Working through a minibinder against a DUF192 domain protein, one mutant at a time

The target here is a DUF192 domain-containing protein from Gammaproteobacteria, and the sequence below may be one domain of it. The binder is a 72-residue minibinder, mostly helical, with a short strand in the middle. Nothing here was measured: the structures and the outcomes are all computer predictions, with binding judged by how favorable a model found the interface. Whether any of these designs really binds is unknown.

Target sequence: MRLTARRWPLLLLMLACHAGADEALDAAFERDVLIIEASRFACYRFDVWLAVDRPQQMRGLMHVREMPDTSGMLFIYDSADYRSMWMKNTFIALDIAFARADGSIANIIANTEPQSLQSISSTDAVMYVLELNAGTAGRLSIDQNSRLLWGPVFAKGSGNDERGDPDSIVGLYKTAAIDSAR

Starting binder sequence: MSKEELIKELRKVVEKAEKKGLDREVAIAFAFVTKAGEGAIAAKPNLDNADKMTEEQLKKVIEFIKKIIEEA

Structure prediction before any mutation:
């Protein structure tokens, strides 16, 4: 409000129609750091919203009009299973990656059609679904040889209370696979 | 320390880490300090792009790699 009111009153009105998207997501979903290991030598940091309970997972990115290209949504399930997604009430095109319990990519569906009710399915049992802006997987060469690095994949055999503050050097080190490789 | 001196130090610590077989950990350290998807710096070719990093990013990644080496 202060930033938009300081620059353009008309922009404030336009942002008020859509300005709640990030705030609404932040109110409903926690944020965390995801590392995508596109290849052994190409890793990328994403700041993701976590969909961990059933209401969060049913909602997903519904009603979102835009998100930063450095953001996404990580769906986290309790067990590996075949999973289906759709684009119901989803207004932005997405790249959808299905990942196994070890973070390896099973399959990716690129450039999904907004608002489509067509089922988008994993080819294997998965524990994670990652939703990114459409075109991101192609641009960063994220494919079936890639791996998601988050939480238990980093800290093998440890609970999720081992994650540190992502803004501290020690916290970032502890949330990386580096701590698990000691 | 100047930005040029930070880049020199970065090359030194990356080389030391890679000689210990810590290539993957170096790539992860670079990813933690850079914004994803917006000119993100991938690990090995990223020494060629170190001049695009801020001084704060350079200091953070150097510190991470030094800790990685120390704990290896």
């Amino acid at each position: 409000m202060r930033l938009t009111a300081r620059r353009w009153p008309l922009l404030l009105l336009m942002l008020a129609c859509h300005a709640g998207a990030d705030e609404a997501l932040d109110a409903a979903f926690e944020r965390d750091v995801l590392i995508i290991e596109a290849s052994r030598f190409a890793c990328y940091r994403f700041d993701v919203w976590l969909a961990v309970d059933r209401p969060q997972q049913m909602r997903g990115l519904m009603h979102v009009r835009e998100m930063p290209d450095t953001s996404g949504m990580l769906f986290i399930y309790d067990s590996a299973d075949y999973r289906s997604m759709w684009m119901k009430n989803t207004f932005i095109a997405l790249d959808i990656a299905f990942a196994r319990a070890d973070g390896s990519i099973a399959n990716i569906i690129a450039n999904t059609e907004p608002q489509s009710l067509q089922s988008i399915s994993s080819t294997d049992a998965v524990m994670y679904v990652l939703e990114l802006n459409a075109g991101t997987a192609g641009r960063l060469s994220i494919d079936q040889n890639s791996r998601l690095l988050w939480g238990p994949v980093f800290a093998k055999g440890s609970g999720n209370d081992e994650r540190g503050d992502p803004d501290s050097i020690v916290g970032l080190y502890k949330t990386a696979a580096i701590d698990s490789a000691r | 320390m100047s930005k040029e001196e930070l880049i020199k130090e970065l090359r030194k610590v990356v080389e030391k880490a890679e000689k210990k077989g810590l290539d993957r950990e170096v790539a992860i350290a670079f990813a933690f300090v850079t914004k994803a998807g917006e000119g993100a710096i991938a690990a090995k070719p990223n020494l060629d792009n170190a001049d695009k990093m801020t001084e704060e990013q350079l200091k953070k990644v150097i510190e991470f790699i030094k800790k990685i080496i120390e704990e290896a």

The site on the target has three parts. One is a set of strands, with Val33, Ile35 and Glu37 on one stretch and Ala42 to Arg45 on another, joined by a loop holding Arg40 and Phe41. The second is a helix presenting Ile169, Val170, Leu172 and Tyr173. The third is a loop with Glu162, Asp165, Pro166, Asp167 and Ser168. So there is a greasy middle, exposed strand backbone and a patch of acids.

In the starting model, the binder's second helix lay over the middle: Ile28 against the target's Leu149, Ala31 against Ile35, Cys43 and Tyr44, and Phe32 against Val33 and Ile35. Binder Arg24 formed a salt bridge with target Glu37. The binder's Ala36 paired backbone to backbone with Arg45, and on the last helix Phe64 and Ile68 rested on Tyr173. Each mutant below is compared with the best design so far.

The first mutant carried two substitutions on the last helix, Glu63 to Arg and Phe64 to Lys. With both in place, the binder was predicted to bind the target more readily, and it became the best design so far. Glu63 had made no steady contact, while Phe64 had packed on Leu172 and Tyr173. In the new model Arg63 formed a salt bridge with Asp167, and Lys64 hydrogen-bonded to the backbone of Pro166 and lay against Asp167 and Ile169. Positive side chains probably suit this acidic loop better. The whole pose shifted too, and the two substitutions can't be separated.

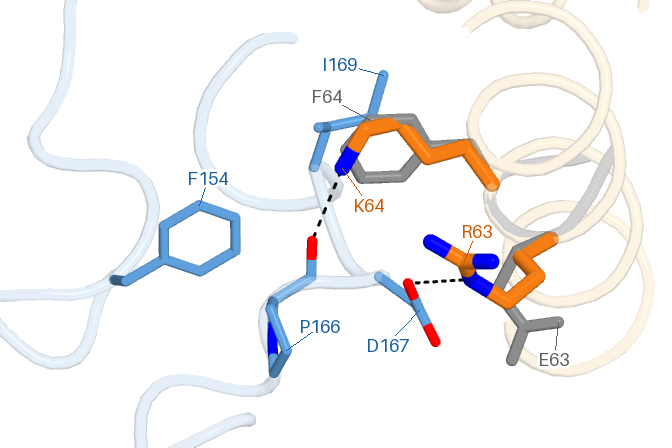
Close-up of Glu63 to Arg and Phe64 to Lys, with the old binder laid onto the new pose; old side chains are gray, new ones orange, and target residues Phe154, Pro166, Asp167 and Ile169 blue. Each close-up shows one of several predicted models, with close polar atoms joined by dashes; the text counts only contacts that most of the models share.

Next came Ala40 to Gly, in the loop after the binder's strand. Predicted binding verdict for this substitution: steady, so the best design so far was unchanged. Ala40 had packed on the target's Tyr44, and Gly40 only grazed it. Phe32 picked up a contact with Phe154. Losing one methyl group at the edge seems to have cost little here.

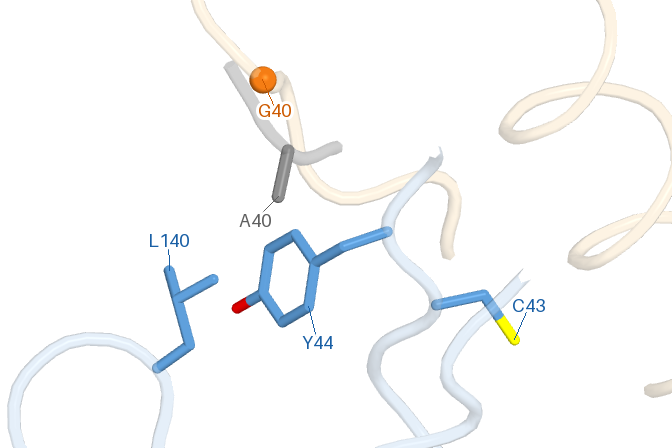
Close-up of Ala40 to Gly, with target residues Cys43, Tyr44 and Leu140.

The next mutant changed Ile28 to Phe, in the middle of the second helix. After this substitution, the predicted affinity for the target was far lower, and the mutant was dropped. In the best design so far, Ile28 sat among Ile35, Leu149, Ile169 and Tyr173. The model gave no trustworthy placement for the mutant, so there are no new contacts to read. A likely reason is size: the ring may be too bulky for a spot that isoleucine already filled.

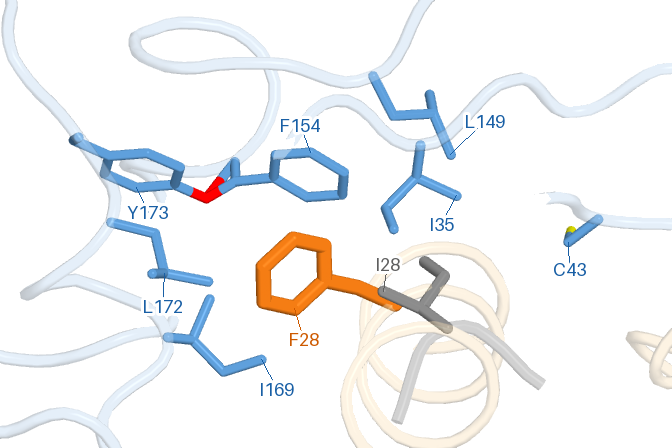
Close-up of Ile28 to Phe, with target residues Ile35, Cys43, Leu149, Phe154, Ile169, Leu172 and Tyr173.

A triple mutant followed: Ala27 to Phe, Ile28 to Leu and Gly37 to Tyr. In the presence of these three, predicted binding appeared strongly diminished, and the best design so far stood. Ala27 had only brushed Cys43, Gly37 had only brushed Thr70, and Ile28 had its four-residue pocket. Again no reliable pose came back. Two of the three changes put a large aromatic ring where there had been almost no side chain, so crowding is a fair guess, but the blame can't be divided.

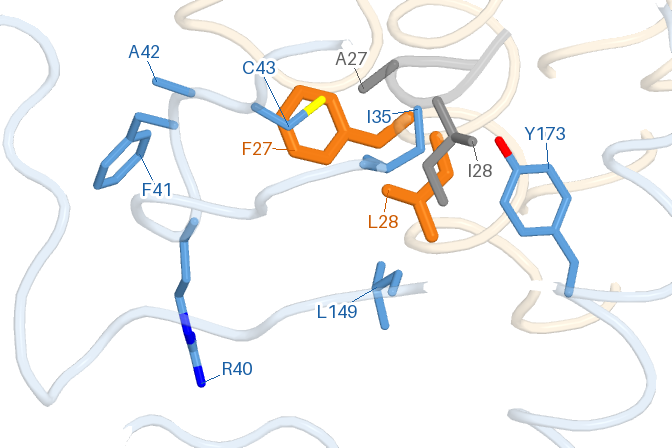
Close-up of Ala27 to Phe and Ile28 to Leu, with target residues Ile35, Arg40, Phe41, Ala42, Cys43, Leu149 and Tyr173.

Then came Glu25 to Gln, Ile28 to Ser and Ala40 to Ser together. The likely effect of this set was that binding got much weaker, as predicted, and it was not kept. Glu25 had leaned on Tyr173, Ile28 on its greasy neighbors and Ala40 on Tyr44. The model did not settle on a pose it trusted. The small, polar serine at 28 is a plausible contributor, since it would give up much of the greasy contact there, but this mutant alone can't show that.

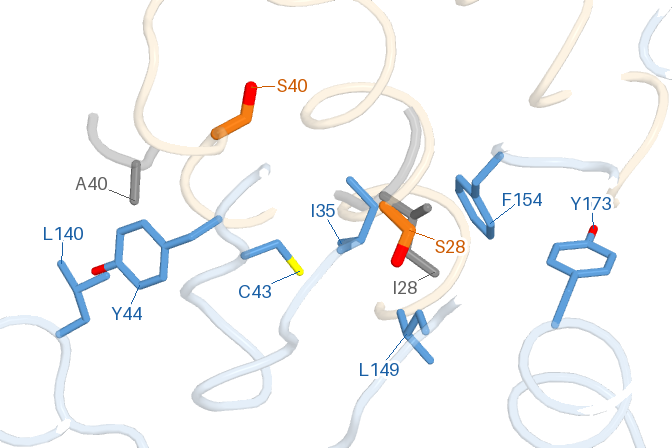
Close-up of Ile28 to Ser and Ala40 to Ser, with target residues Ile35, Cys43, Tyr44, Leu140, Leu149, Phe154 and Tyr173.

Another triple mutant took Glu25 to Gln, Ala29 to Leu and Phe32 to Arg. So tagged, the binder was predicted to bind the target far less readily, and the best design so far held. Phe32 had packed on Val33, Ile169 and Leu172 while its backbone hydrogen-bonded to Arg45; Ala29 had just touched Ile169. No dependable pose emerged. Putting a charged arginine into the greasy pocket around position 32 probably hurt, though the other two changes came with it.

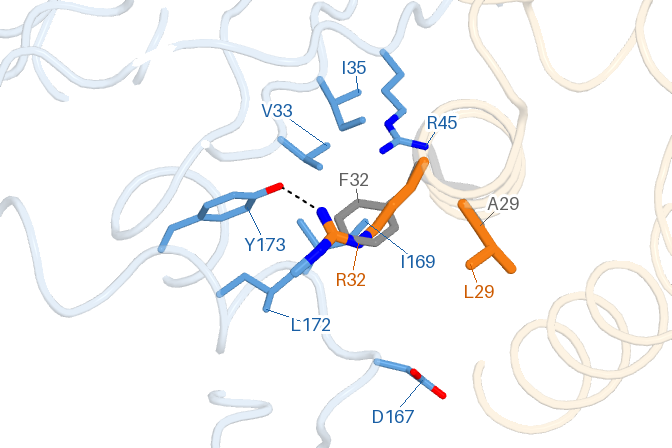
Close-up of Ala29 to Leu and Phe32 to Arg, with target residues Val33, Ile35, Arg45, Asp167, Ile169, Leu172 and Tyr173.

Lys35 to Gly was tried alone, in the loop leading into the binder's strand. Predicted binding verdict: steady, and the substitution was not carried forward. Lys35 had made no steady contact with the target, and Gly35 only skimmed Arg45. The neighboring Ala36 regained a backbone-to-backbone hydrogen bond with Arg45. Removing a side chain that wasn't touching the target would be expected to change little.

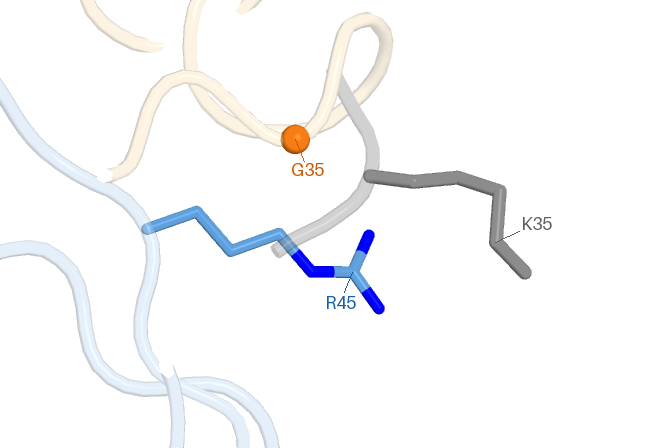
Close-up of Lys35 to Gly, with target residue Arg45.

The next mutant paired Gly37 to Ser with Glu38 to Leu, both on the strand. After these substitutions, the predicted affinity for the target was far lower, so the best design so far stayed put. Gly37 had barely met Thr70 and Glu38 had met nothing steadily. With no pose worth trusting for the mutant, the contacts don't explain so large a drop.

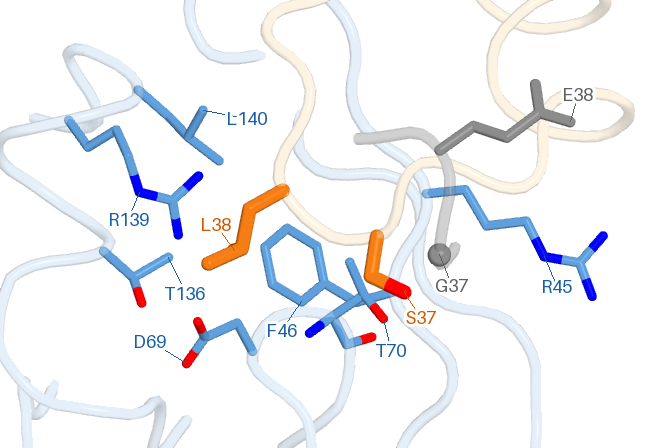
Close-up of Gly37 to Ser and Glu38 to Leu, with the mutant laid onto the earlier design's pose, and target residues Arg45, Phe46, Asp69, Thr70, Thr136, Arg139 and Leu140.

Ala27 to Met came together with a second try at Lys35 to Gly. In the presence of both, predicted binding appeared enhanced, and this mutant became the best design so far. Ala27 had only brushed Cys43; Met27 packed across Arg40, Phe41, Ala42 and Cys43. Gly35 again just skimmed Arg45. Since Gly35 alone had been neutral, the longer, greasy methionine probably mattered, but the pose shifted and methionine was not tested alone.

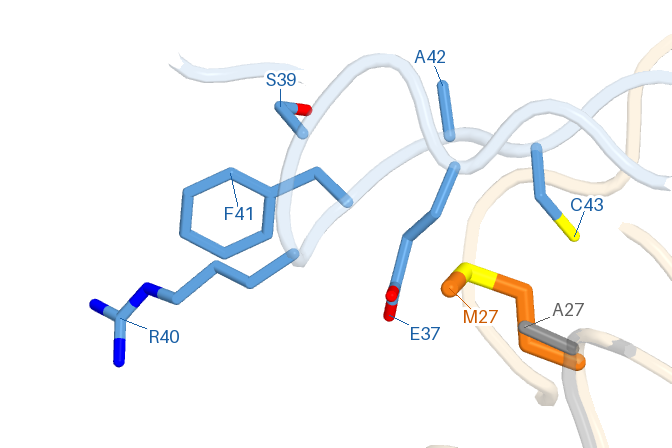
Close-up of Ala27 to Met, with target residues Glu37, Ser39, Arg40, Phe41, Ala42 and Cys43.

Three bulky residues then went onto the strand and its following loop: Gly37 to Leu, Glu38 to Phe and Gly39 to Trp. The likely effect was that binding got weaker, as predicted, and the mutant was set aside. Gly37 had paired with Arg45 through its backbone; Leu37 packed on Thr70 instead. Neither Phe38 nor Trp39 found a steady contact. The lost pairing may be part of the cost, with two large greasy side chains earning nothing in return.

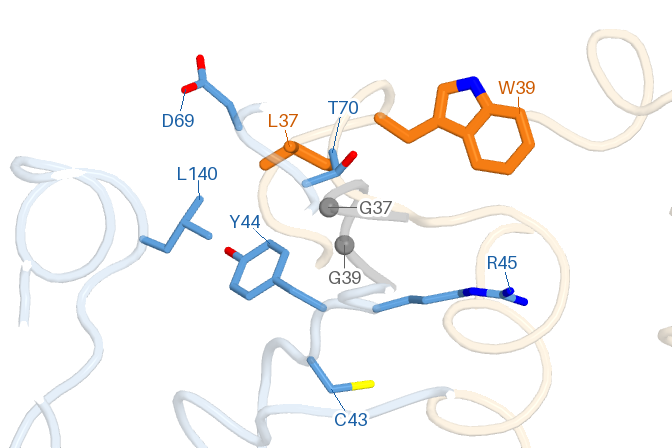
Close-up of Gly37 to Leu and Gly39 to Trp, with target residues Cys43, Tyr44, Arg45, Asp69, Thr70 and Leu140.

The next mutant combined Phe32 to Tyr, Ala36 to Val and Glu38 to Leu. Carrying all three, the binder was predicted to bind the target more readily, and it became the best design so far. Tyr32 kept every contact of Phe32: Val33, Ile35, Ile169, Leu172 and the backbone hydrogen bond to Arg45. Val36 packed on Tyr44, where Ala36 had only touched Arg45, and Leu38 lightly met Phe41 and Ala42. Elsewhere, Ile28 reached Leu172 and the backbone of Glu71 hydrogen-bonded to Lys174. The added greasy surface on the strand may have helped, but no single change can claim the gain.

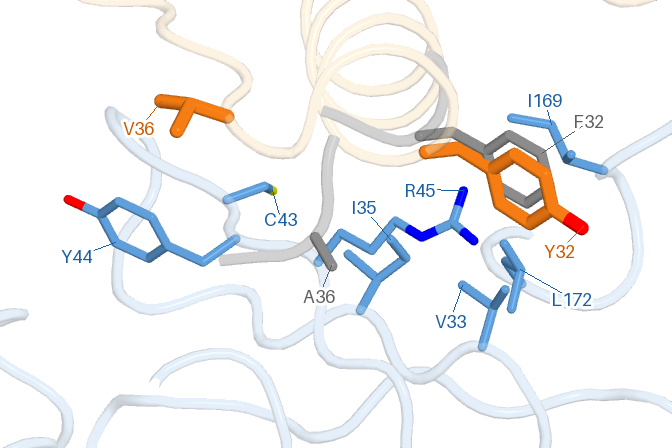
Close-up of Phe32 to Tyr and Ala36 to Val, with target residues Val33, Ile35, Cys43, Tyr44, Arg45, Ile169 and Leu172.

Glu25 to Ala and Arg63 to Glu were tried together. Predicted binding verdict for the pair: worsened, and the best design so far was kept. Ala25 only grazed Tyr173 and Ala176, where Glu25 had packed on Tyr173. Glu63 lost the salt bridge with Asp167, and nearby Lys64 lost its hydrogen bond to the Pro166 backbone. A negative charge facing an acidic loop is a likely part of the problem.

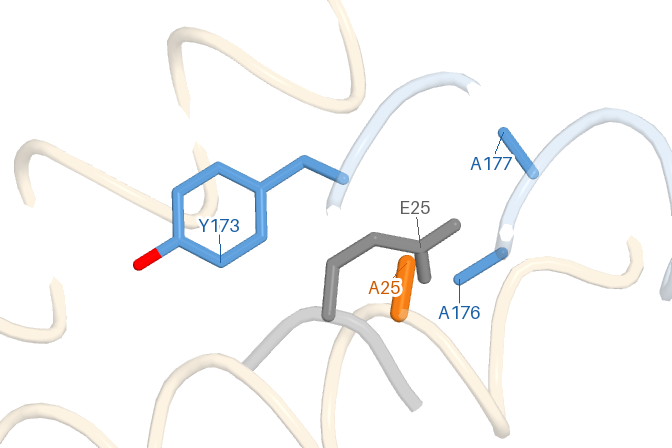
Close-up of Glu25 to Ala, with target residues Tyr173, Ala176 and Ala177.

Gly35 to Gln and Leu38 to Ala came next, at either end of the strand. After these changes, the predicted affinity for the target was lower, so neither was adopted. Gly35 had paired backbone to backbone with Arg45, and Gln35 made no steady contact; Ala38 lost the light touch on Phe41 and Ala42. The backbone pairings of Gly37 with Cys43 and Gly39 with Phe41 vanished as well. Loosened strand pairing probably explains much of this, though which substitution caused it is unclear.

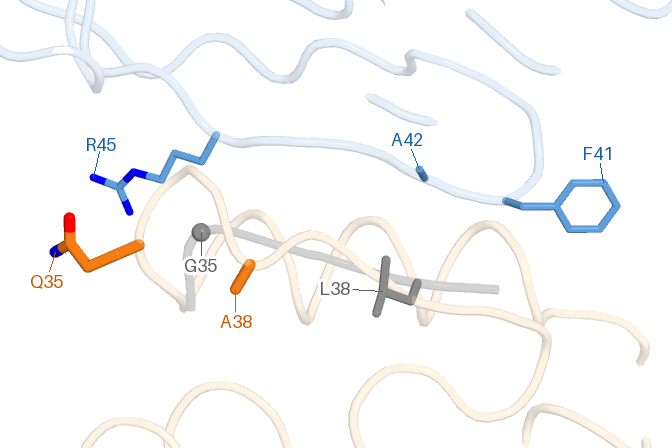
Close-up of Gly35 to Gln and Leu38 to Ala, with target residues Phe41, Ala42 and Arg45.

The following mutant changed Ile28 to Ala and Lys64 to Arg. With both present, predicted binding appeared strongly diminished, and the best design so far remained. Ala28 packed on Tyr173 but lost Leu149, Ile169 and Leu172. Arg64 kept the hydrogen bond to the Pro166 backbone and added a salt bridge with Asp167, but no longer packed on Ile169. The smaller side chain at 28 is the likelier culprit, though not an isolated one.

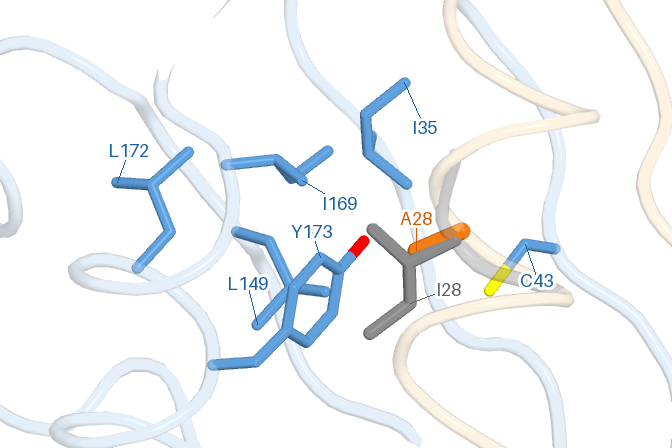
Close-up of Ile28 to Ala, with target residues Ile35, Cys43, Leu149, Ile169, Leu172 and Tyr173.

Arg24 to Glu was a single substitution near the start of the second helix. Its likely effect was that binding got weaker, as predicted, and it was rejected. Arg24 had formed a salt bridge with the target's Glu37, and Glu24 put a second negative charge beside it. Repulsion in place of attraction fits the result.

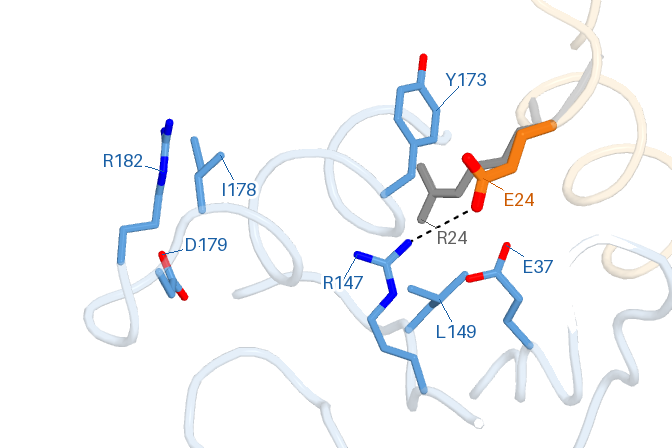
Close-up of Arg24 to Glu, with target residues Glu37, Arg147, Leu149, Tyr173, Ile178, Asp179 and Arg182.

Ala40 to Gly was then retried on the updated background. This time the glycine-bearing binder was predicted to bind the target more readily, and it became the best design so far. Ala40 had lightly touched Phe41, and Gly40 lightly touched the target's Arg40 and Phe41. Arg24 also packed on Glu37. Those small differences don't really explain the gain; the same substitution had been neutral earlier, so the surrounding sequence seems to matter.

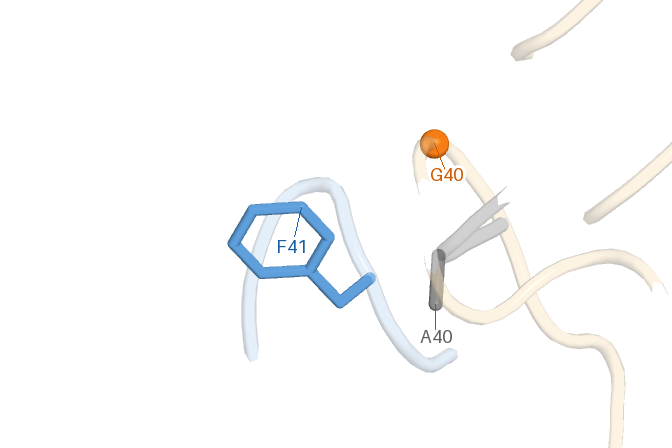
Close-up of Ala40 to Gly, with the old binder laid onto the new pose and target residue Phe41.

Lys64 to Glu was tested alone. Predicted binding verdict: worsened, and lysine stayed. Lys64 had hydrogen-bonded to the Pro166 backbone and packed on Asp167 and Ile169, whereas Glu64 just touched Ile169. Arg63 also lost its salt bridge with Asp167. A negative side chain beside Asp167 is a poor match of charge, which likely accounts for the drop.

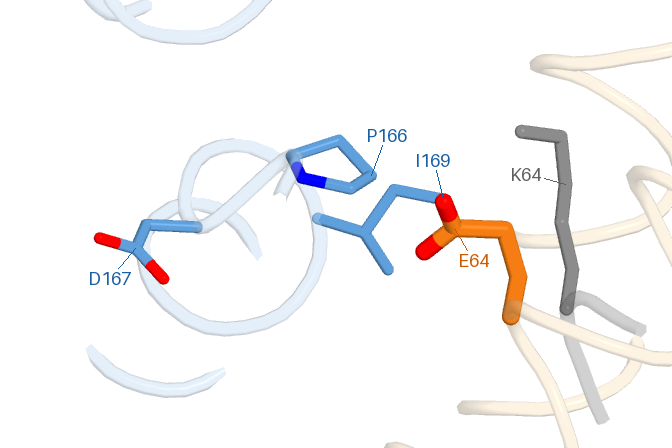
Close-up of Lys64 to Glu, with target residues Pro166, Asp167 and Ile169.

Met27 to Val and Lys64 to Tyr were made together. After them, the predicted affinity for the target was lower, and the best design so far was retained. Val27 held only Cys43, losing Arg40, Phe41 and Ala42. Tyr64 kept all of lysine's listed contacts, but Ile28 and Ala31 both lost Ile35. The shorter side chain at 27 is one probable cause; losing the positive charge at 64 could be another.

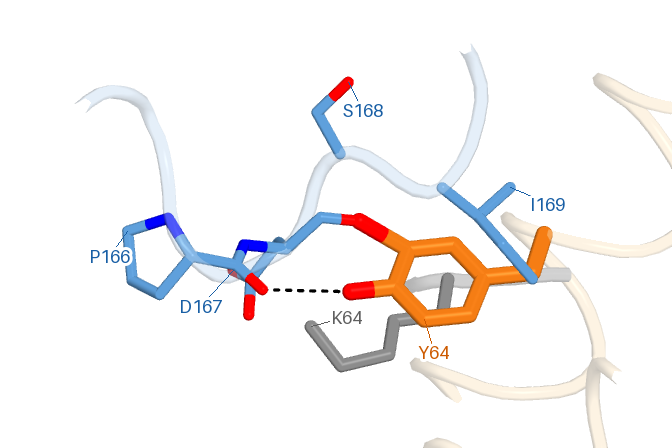
Close-up of Lys64 to Tyr, with target residues Pro166, Asp167, Ser168 and Ile169.

That was the end of the series, so the overall best was the mutant in which Ala40 to Gly was made the second time. Relative to the start it carried Met27, Tyr32, Gly35, Val36, Leu38, Gly40, Arg63 and Lys64, and its predicted binding was far better.

Final binder sequence: MSKEELIKELRKVVEKAEKKGLDREVMIAFAYVTGVGLGGIAAKPNLDNADKMTEEQLKKVIRKIKKIIEEA

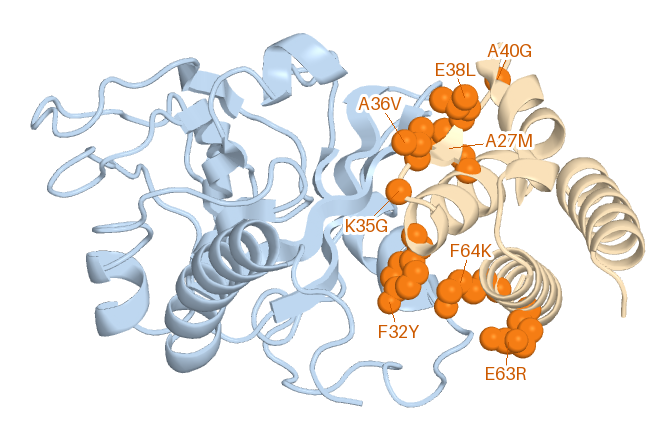
The whole final complex, with the target in pale blue, the binder in pale orange, and the side chains that differ from the start as orange spheres.

So what does this target want from a binder? The predictions favor a greasy second helix over the middle of the site. Position 28 looks the least forgiving: isoleucine was kept throughout, phenylalanine alone was far worse, and leucine, serine and alanine all fell badly in combinations. Position 27 seems to want a long, flexible, greasy side chain such as methionine. Position 32 suits a large aromatic, Phe or Tyr, and arginine there is best avoided.

Charge should oppose the target's. Arginine at 24 faces Glu37, and glutamate there was worse on its own. Positive residues at 63 and 64 suit the loop around Asp167; glutamate at 64 was clearly worse alone, and glutamate at 63 was worse alongside another change.

The strand works largely through its backbone, so the predictions favor small residues at 35, 37 and 39, with valine at 36. Bulky groups at 37 and 39 only appeared in losing combinations. Leucine at 38 is less certain, having featured in both a losing and a winning set, and glycine at 40 was neutral once and helpful once. Those two are the positions I'd retest singly first.